# Designing a minibinder against Cas2

The target was the CRISPR-associated endoribonuclease Cas2 from Planctomycetota.

Target sequence: MSRYVAAYDIARNSRRDRVARILREYGRRVQRSVFEIDIDPEDLNDLQLRIGSLLARDDRFDFFPIDVRFPQRRLSWQRNPLVDSCVIVIG

Starting binder sequence: SAERRRLEELFEDLAEAMRENWGFSDSQVEEIRRIVRRSGPRALRALMAVLAALPRDASPEEVISAFLELLAASQ

The two are predicted to dock like this:
């Protein structure tokens, strides 16, 4: 299982909501247009195809990998750090 | 029934993209819907692959042709 930040810029509301609905199958929203997802490598290719098939020419979508080995390097404001929820770190 | 409903939900997302991003007519969307209903997840995957890969200035006819060709190759 691998962790990613999914970030997008999609102008049409209905298309944006559809992408968000898909991403909630794999994780949770962390910013207005940003999700954090966990996904097996086998499923990632299918997710990429599913998202790519919906996007218009001017839409943007990126997956950024998260290195789960170093959760303390992650910084945030106003929320619990993911460090407290990381199974690998706390044991 | 849950698998069929999920297939139909995924297709409706693609149908909207086909209309909005590619200019498909309702009859062209219905042609593809029939094939997806008949061929199931294999057809849906082929459709996603074509829509993700083809240039956005391709015509609906070019998209349909590529879809049918990819689906036939994936027998």

All structures and outcomes described here were computed, so they are plausible predictions that no experiment has verified.

## The loop after helix 3 and the middle of helix 1

Trial 1 tested p.Arg56Ala in the binder loop after helix 3. Arg56 hydrogen-bonded to the backbone of target Gly52 and Leu55 and rested against target Arg57. The variant was predicted to engage the target about as strongly as the current lead, the starting design, which was kept. Alanine preserved only the Arg57 contact. Elsewhere, binder Arg45 reached target Leu49, and binder Glu20 lost hold of target Arg12. The loop's hydrogen bonds appeared dispensable, or their loss was offset.

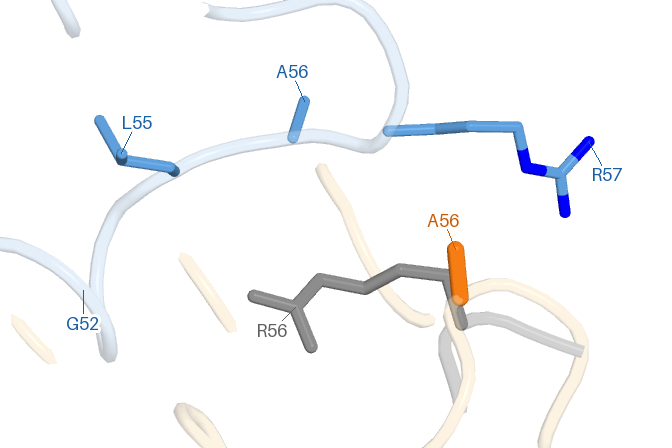
The p.Arg56Ala edit near target Gly52, Leu55, Ala56 and Arg57, with the old side chain in gray, the new one in orange and target residues in blue. The close-ups each come from a single predicted structure, whose polar contacts are dashed; some don't hold up in repeat predictions, and the text doesn't count them.

Trial 2 made p.Glu16Gln in helix 1, where the glutamate hydrogen-bonded to target Ser14 and lay against target Arg18 in a salt bridge. Predicted affinity stayed near that of the current lead, and the edit was not adopted. Glutamine still leaned on Arg18 but made neither polar interaction. The negative charge here probably contributed little, as is common for salt bridges exposed to water.

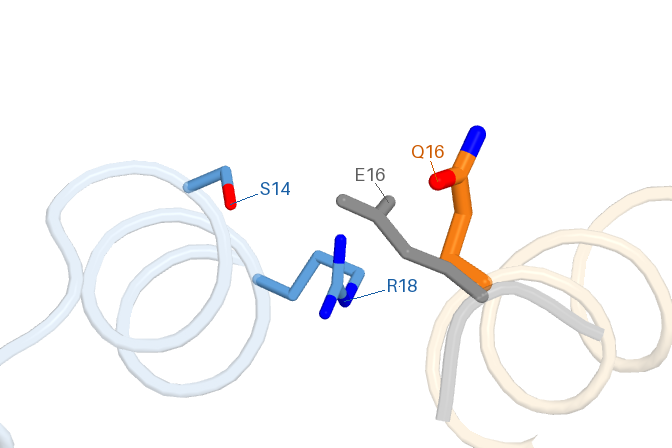
The p.Glu16Gln edit beside target Ser14 and Arg18.

## Helix 3 and its adjoining loop

Trial 3 introduced p.Ala49Ile in helix 3, where the alanine only grazed target Leu49. Following this edit, the target was expected to be bound better than by the current lead, and the variant took its place. Isoleucine settled against target Leu49, and binder Arg45 gained contact with the same residue. The larger, branched side chain likely buried hydrophobic surface that a methyl group could scarcely reach.

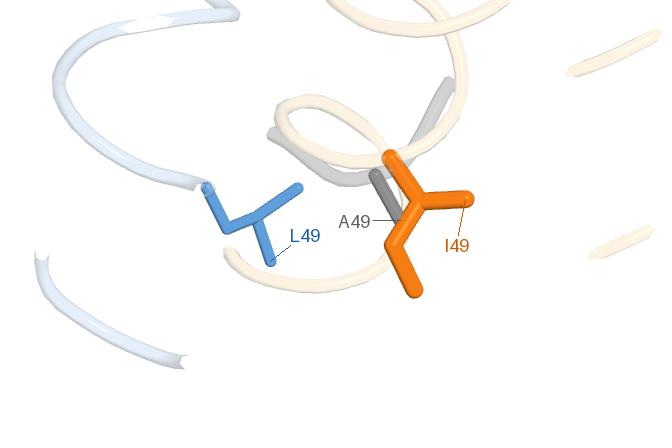
The p.Ala49Ile edit beside target Leu49.

Trial 4 tested p.Ala58Arg at a binder loop position with no lasting contact with the target. Benchmarked against the current lead, the variant ranked higher for predicted binding, so Arg58 was carried forward with Ile49. The arginine made no persistent contact either, and binder Asn21 lost its hydrogen bond to the backbone of target Leu55. The contacts did not explain the gain.

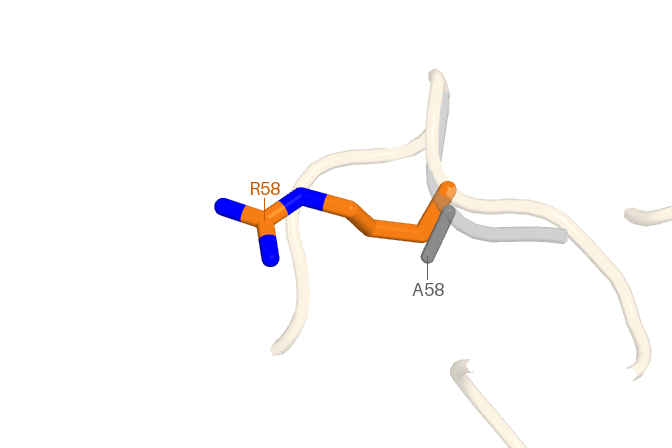
The p.Ala58Arg edit, with no target residue near enough to draw.

Trial 5 made p.Ala52Leu in helix 3, where the alanine sat against target Gly52 and Ser53. The variant was modelled as a weaker binder than the current lead and was set aside. Leucine touched target Leu49 and Gly52 but no longer Ser53, and binder Arg56 lost its hydrogen bond to the Gly52 backbone. A glycine lets a neighboring helix approach closely, so the added bulk may have disturbed a snug fit.

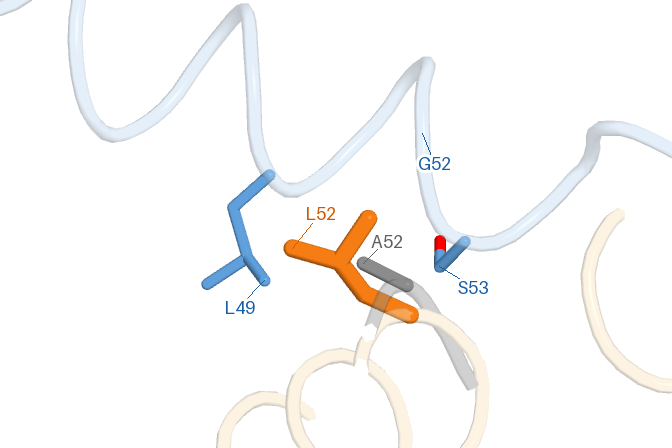
The p.Ala52Leu edit near target Leu49, Gly52 and Ser53.

## Polar contacts of helices 1 and 3

Trial 6 introduced p.Asn21Ala in helix 1. In the current lead, Asn21 hydrogen-bonded to target Arg15 and the backbone of target Leu54, and it touched target Ala56. The variant was predicted to engage the target far less strongly and was discarded. Alanine kept the Ala56 contact, and binder Leu14 moved against target Ser53, but the hydrogen bonds were gone. The asparagine amide probably helped fix the helix in position, since bonds to a backbone demand fairly precise geometry.

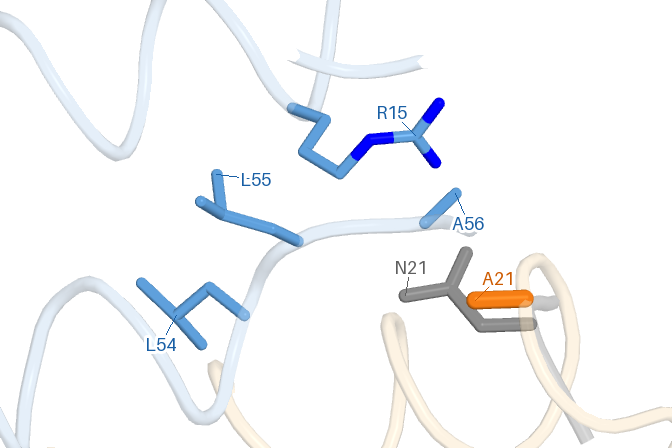
The p.Asn21Ala edit near target Arg15, Leu54, Leu55 and Ala56.

Trial 7 tested p.Arg45Asn in helix 3, where the arginine formed a salt bridge with target Asp46 and lay along target Leu49. Computed affinity diminished relative to the current lead, which was retained. Asparagine lost the salt bridge and only brushed Leu49. Arginine likely suited this site because it combined a charged tip with a long, partly nonpolar stem, although the trial could not separate the two roles.

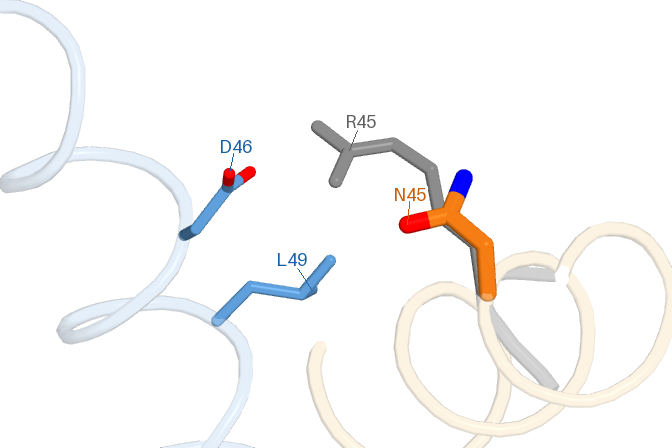
The p.Arg45Asn edit beside target Asp46 and Leu49.

## Side chains facing target residues 49 to 54

Trial 8 made p.Leu51Glu in helix 3, replacing a leucine that rested on target Ser53. With this edit, the target was expected to be bound far worse than by the current lead, and the variant was dropped. No reliable bound arrangement emerged, so new contacts could not be assigned. A polar side chain was probably costly here, because it would have to shed water without finding suitable partners.

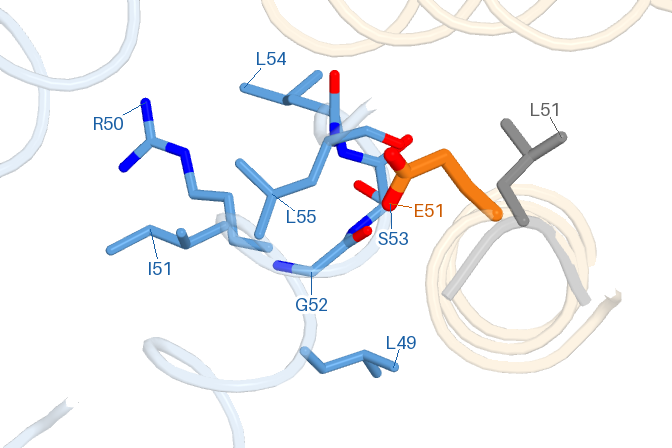
The p.Leu51Glu variant superimposed on the current lead's pose, with target Leu49, Arg50, Ile51, Gly52, Ser53, Leu54 and Leu55.

Trial 9 introduced p.Leu14Lys in helix 1, where the leucine made only glancing contact with target Ser53 and Leu54. Set against the current lead, the variant ranked far lower for predicted binding and was not kept. Its placement on the target was uncertain. Despite its light contact, Leu14 may have supported the binder's hydrophobic core or the interface edge, and a buried charge would suit neither.

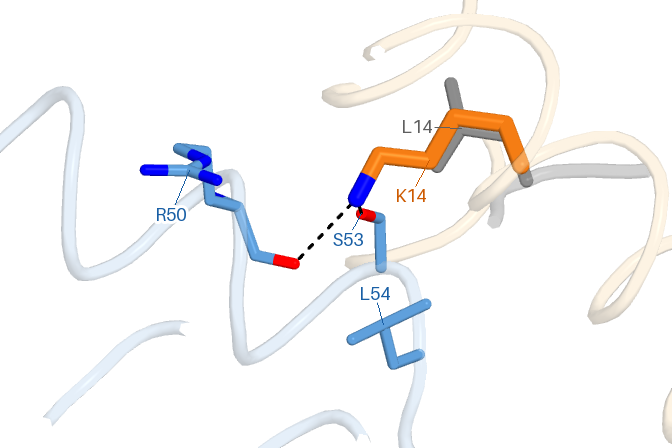
The p.Leu14Lys edit near target Arg50, Ser53 and Leu54.

Trial 10 tested p.Asp13Tyr in helix 1. The aspartate lay against target Arg18 and formed salt bridges with both it and target Arg21. The variant was computed to be a much weaker binder than the current lead and was rejected. It had no dependable docked position. The edit exchanged a small acid for a bulky, neutral ring, so lost charge pairing, crowding or both may have been responsible.

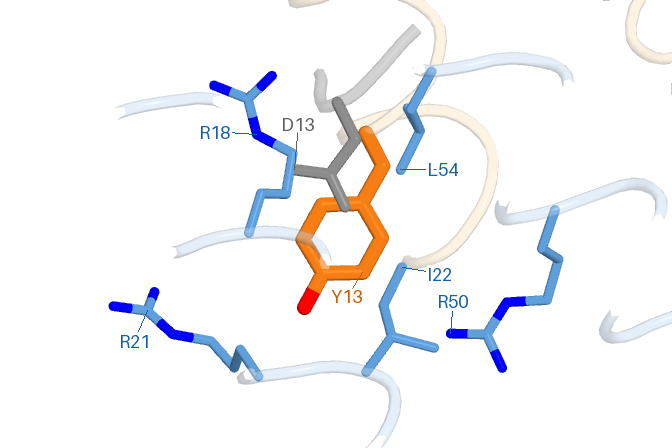
The p.Asp13Tyr edit near target Arg18, Arg21, Ile22, Arg50 and Leu54.

Trial 11 made p.Met48Ser in helix 3, where methionine stretched across target Leu49, Arg50 and Ser53. The variant was predicted to engage the target much less strongly than the current lead, and Met48 stayed. Serine touched only Leu49. It was likely too short to cover the rest of the patch, leaving Arg50 and Ser53 without the methionine's packing.

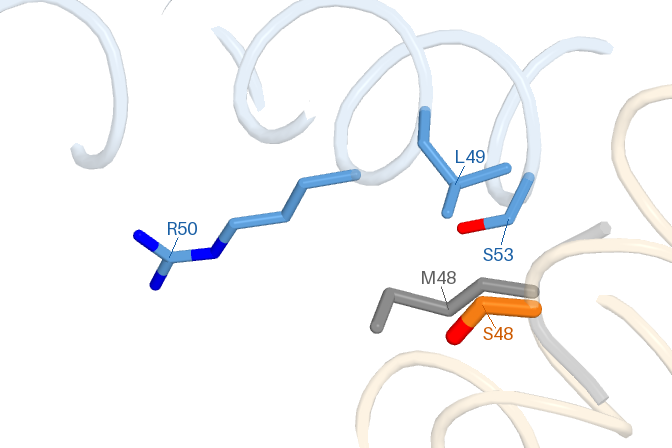
The p.Met48Ser edit near target Leu49, Arg50 and Ser53.

Trial 12 returned to the binder leucine resting on target Ser53, this time with p.Leu51Asn. Predicted affinity fell far below that of the current lead, and the edit was abandoned. As with glutamate, the complex could not be modelled with confidence. Because asparagine is neutral, charge alone could not account for both results. The position more probably needed a hydrophobic side chain, for the interface or for the binder's own fold.

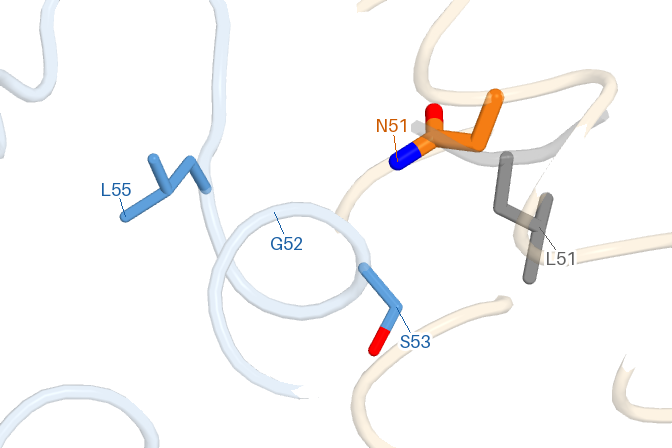
The p.Leu51Asn edit near target Gly52, Ser53 and Leu55.

Trial 13 introduced p.Met48Leu, again replacing the methionine that spanned target Leu49, Arg50 and Ser53. After this edit, the target was expected to be bound far worse, so the current lead stood. Leucine, like serine, reached only Leu49, and binder Arg45 also lost its contact with that residue. Hydrophobic character was evidently not enough. The long, flexible, unbranched shape of methionine seemed to provide a reach that neither replacement matched.

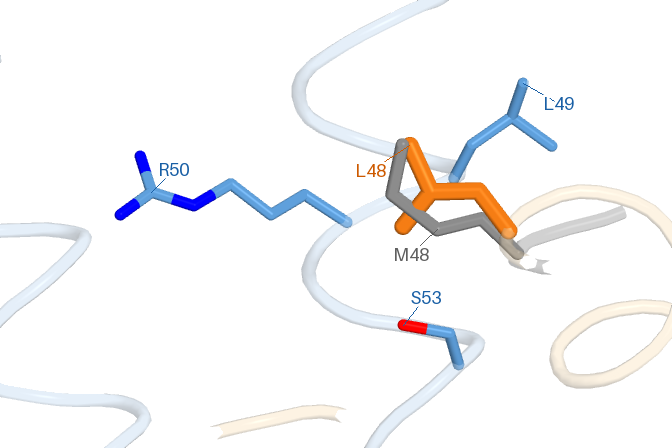
The p.Met48Leu edit near target Leu49, Arg50 and Ser53.

## Helix 1 and the target's arginines

Trial 14 tested p.Glu20Arg in helix 1, where the glutamate touched target Arg12 and formed salt bridges with it and target Arg15. Compared with the current lead, the variant ranked far lower for computed binding and was not pursued. No trustworthy binding mode was found. Reversing the charge placed an arginine among the target's own arginines, probably turning attraction into repulsion.

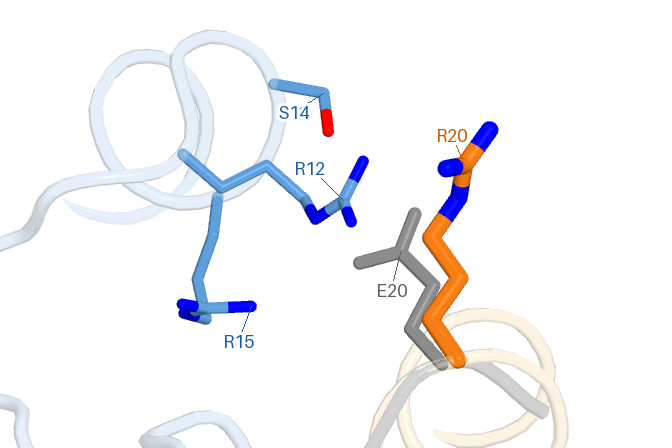
The p.Glu20Arg edit near target Arg12, Ser14 and Arg15.

Trial 15 made p.Glu16Ala in helix 1. In the current lead, Glu16 merely leaned on target Arg18, without its earlier polar interactions. The variant was predicted to be a stronger binder and became the current lead. Alanine scarcely met Arg18, while binder Glu20 gave up its salt bridges to target Arg12 and Arg15 and paired with Arg18 instead. Since glutamine had made little difference in the starting design, removing the charge was unlikely to be the whole explanation. The small side chain may have made room for the new pairing or stabilized the helix.

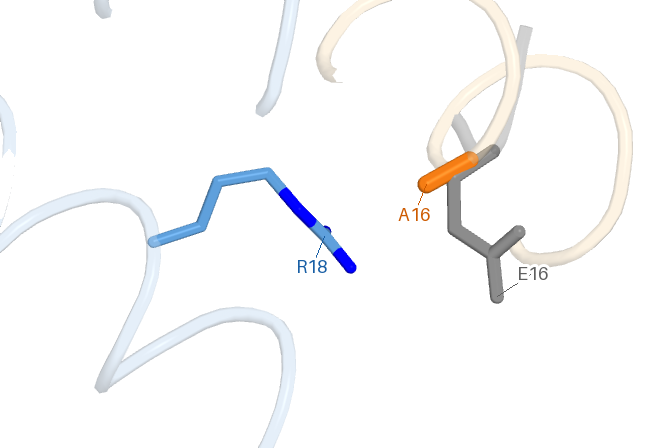
The p.Glu16Ala edit beside target Arg18.

Trial 16 introduced p.Asp13Phe in helix 1. Asp13 now touched target Arg18 and Leu54 and kept its salt bridge with target Arg21. The variant was modelled as engaging the target far less strongly than the current lead and was discarded. Phenylalanine contacted target Arg18 and Ile22 but lost Leu54 and the salt bridge, and binder Leu10 parted from target Arg50. Together with the tyrosine result, this suggested that an aromatic ring was a poor substitute for a compact acid here.

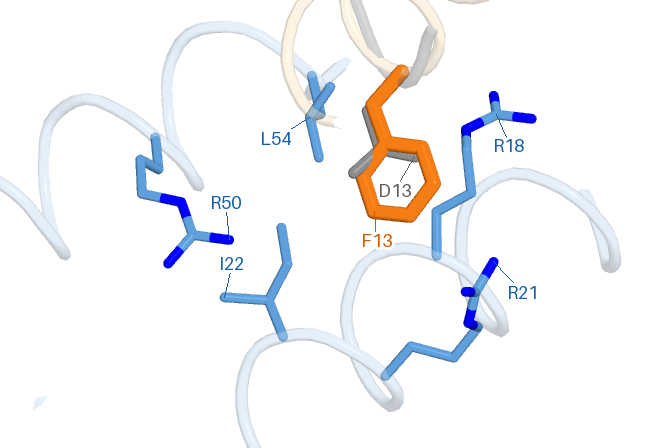
The p.Asp13Phe edit near target Arg18, Arg21, Ile22, Arg50 and Leu54.

## Helix 4 and the early part of helix 1

Trial 17 tested p.Ser65Ala in helix 4, where the serine had no sustained contact with the target. Predicted affinity remained about that of the current lead, and the edit was not taken up. Alanine also stayed clear of the target, so the position probably had little bearing on recognition.

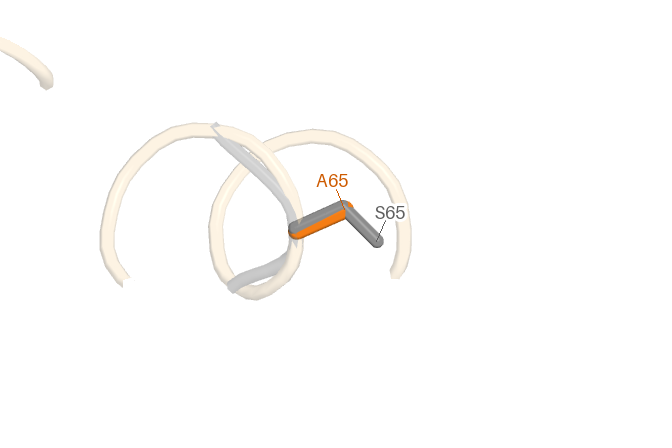
The p.Ser65Ala edit, with no target residue within drawing distance.

Trial 18 made p.Glu9Ala in helix 1, at a glutamate with no regular partner on the target. Following this edit, the target was expected to be bound about as well as by the current lead, which remained unchanged. Alanine formed no lasting contact either. An unpaired negative charge apparently added little, even with an arginine-rich target.

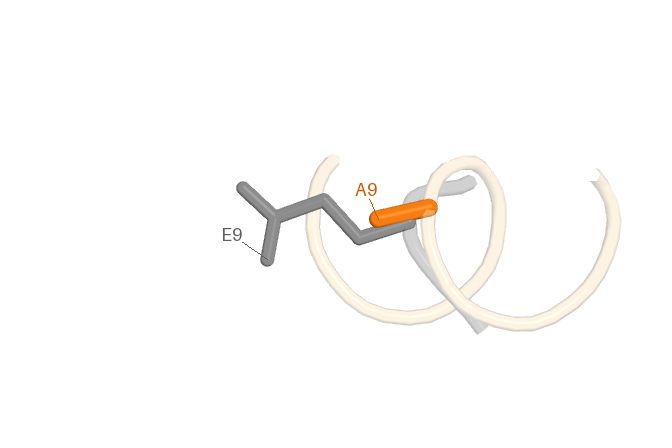
The p.Glu9Ala edit, with no target residue close enough to show.

## What the target wants from a binder

The best design overall came from trial 15 and combined p.Glu16Ala, p.Ala49Ile and p.Ala58Arg. Its predicted binding was far better than that of the starting design, and its interface was modelled with confidence.

Final binder sequence: SAERRRLEELFEDLAAAMRENWGFSDSQVEEIRRIVRRSGPRALRALMIVLAALPRDRSPEEVISAFLELLAASQ

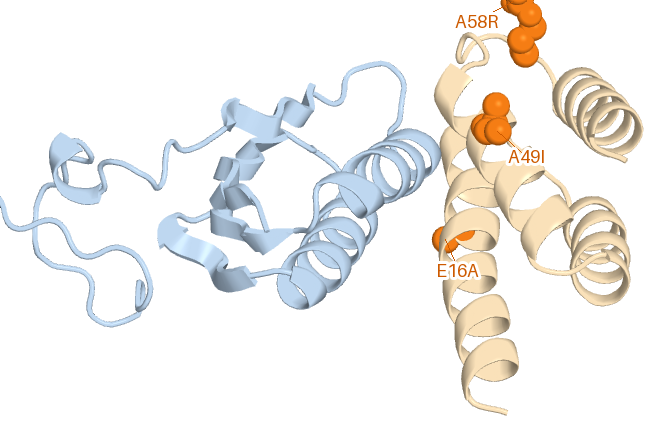
The whole final complex, with the target in pale blue, the binder in pale orange and side chains that differ from the start as orange spheres.

On binder helix 3, the predictions favored a close, mostly hydrophobic fit against target Leu49 to Ser53. This called for the reach of Met48, the bulk of Ile49, a nonpolar Leu51 and a small Ala52, with Arg45 bridging to target Asp46.

On helix 1, they favored acids at positions 13 and 20 facing the target's arginines, Asn21 for hydrogen bonds to target Arg15 and the Leu54 backbone, leucine at 14 and alanine at 16. Binder Arg6, Leu10 and Ala17 also contacted the target but were never varied. Arg58 helped for reasons that remained unclear, while positions 9, 56 and 65 tolerated alanine.

The changes to avoid, according to the predictions, were aromatic rings at binder position 13, positive charge at 14 or 20, loss of the amide at 21, shorter side chains at 45 or 48, polar residues at 51 and extra bulk at 52.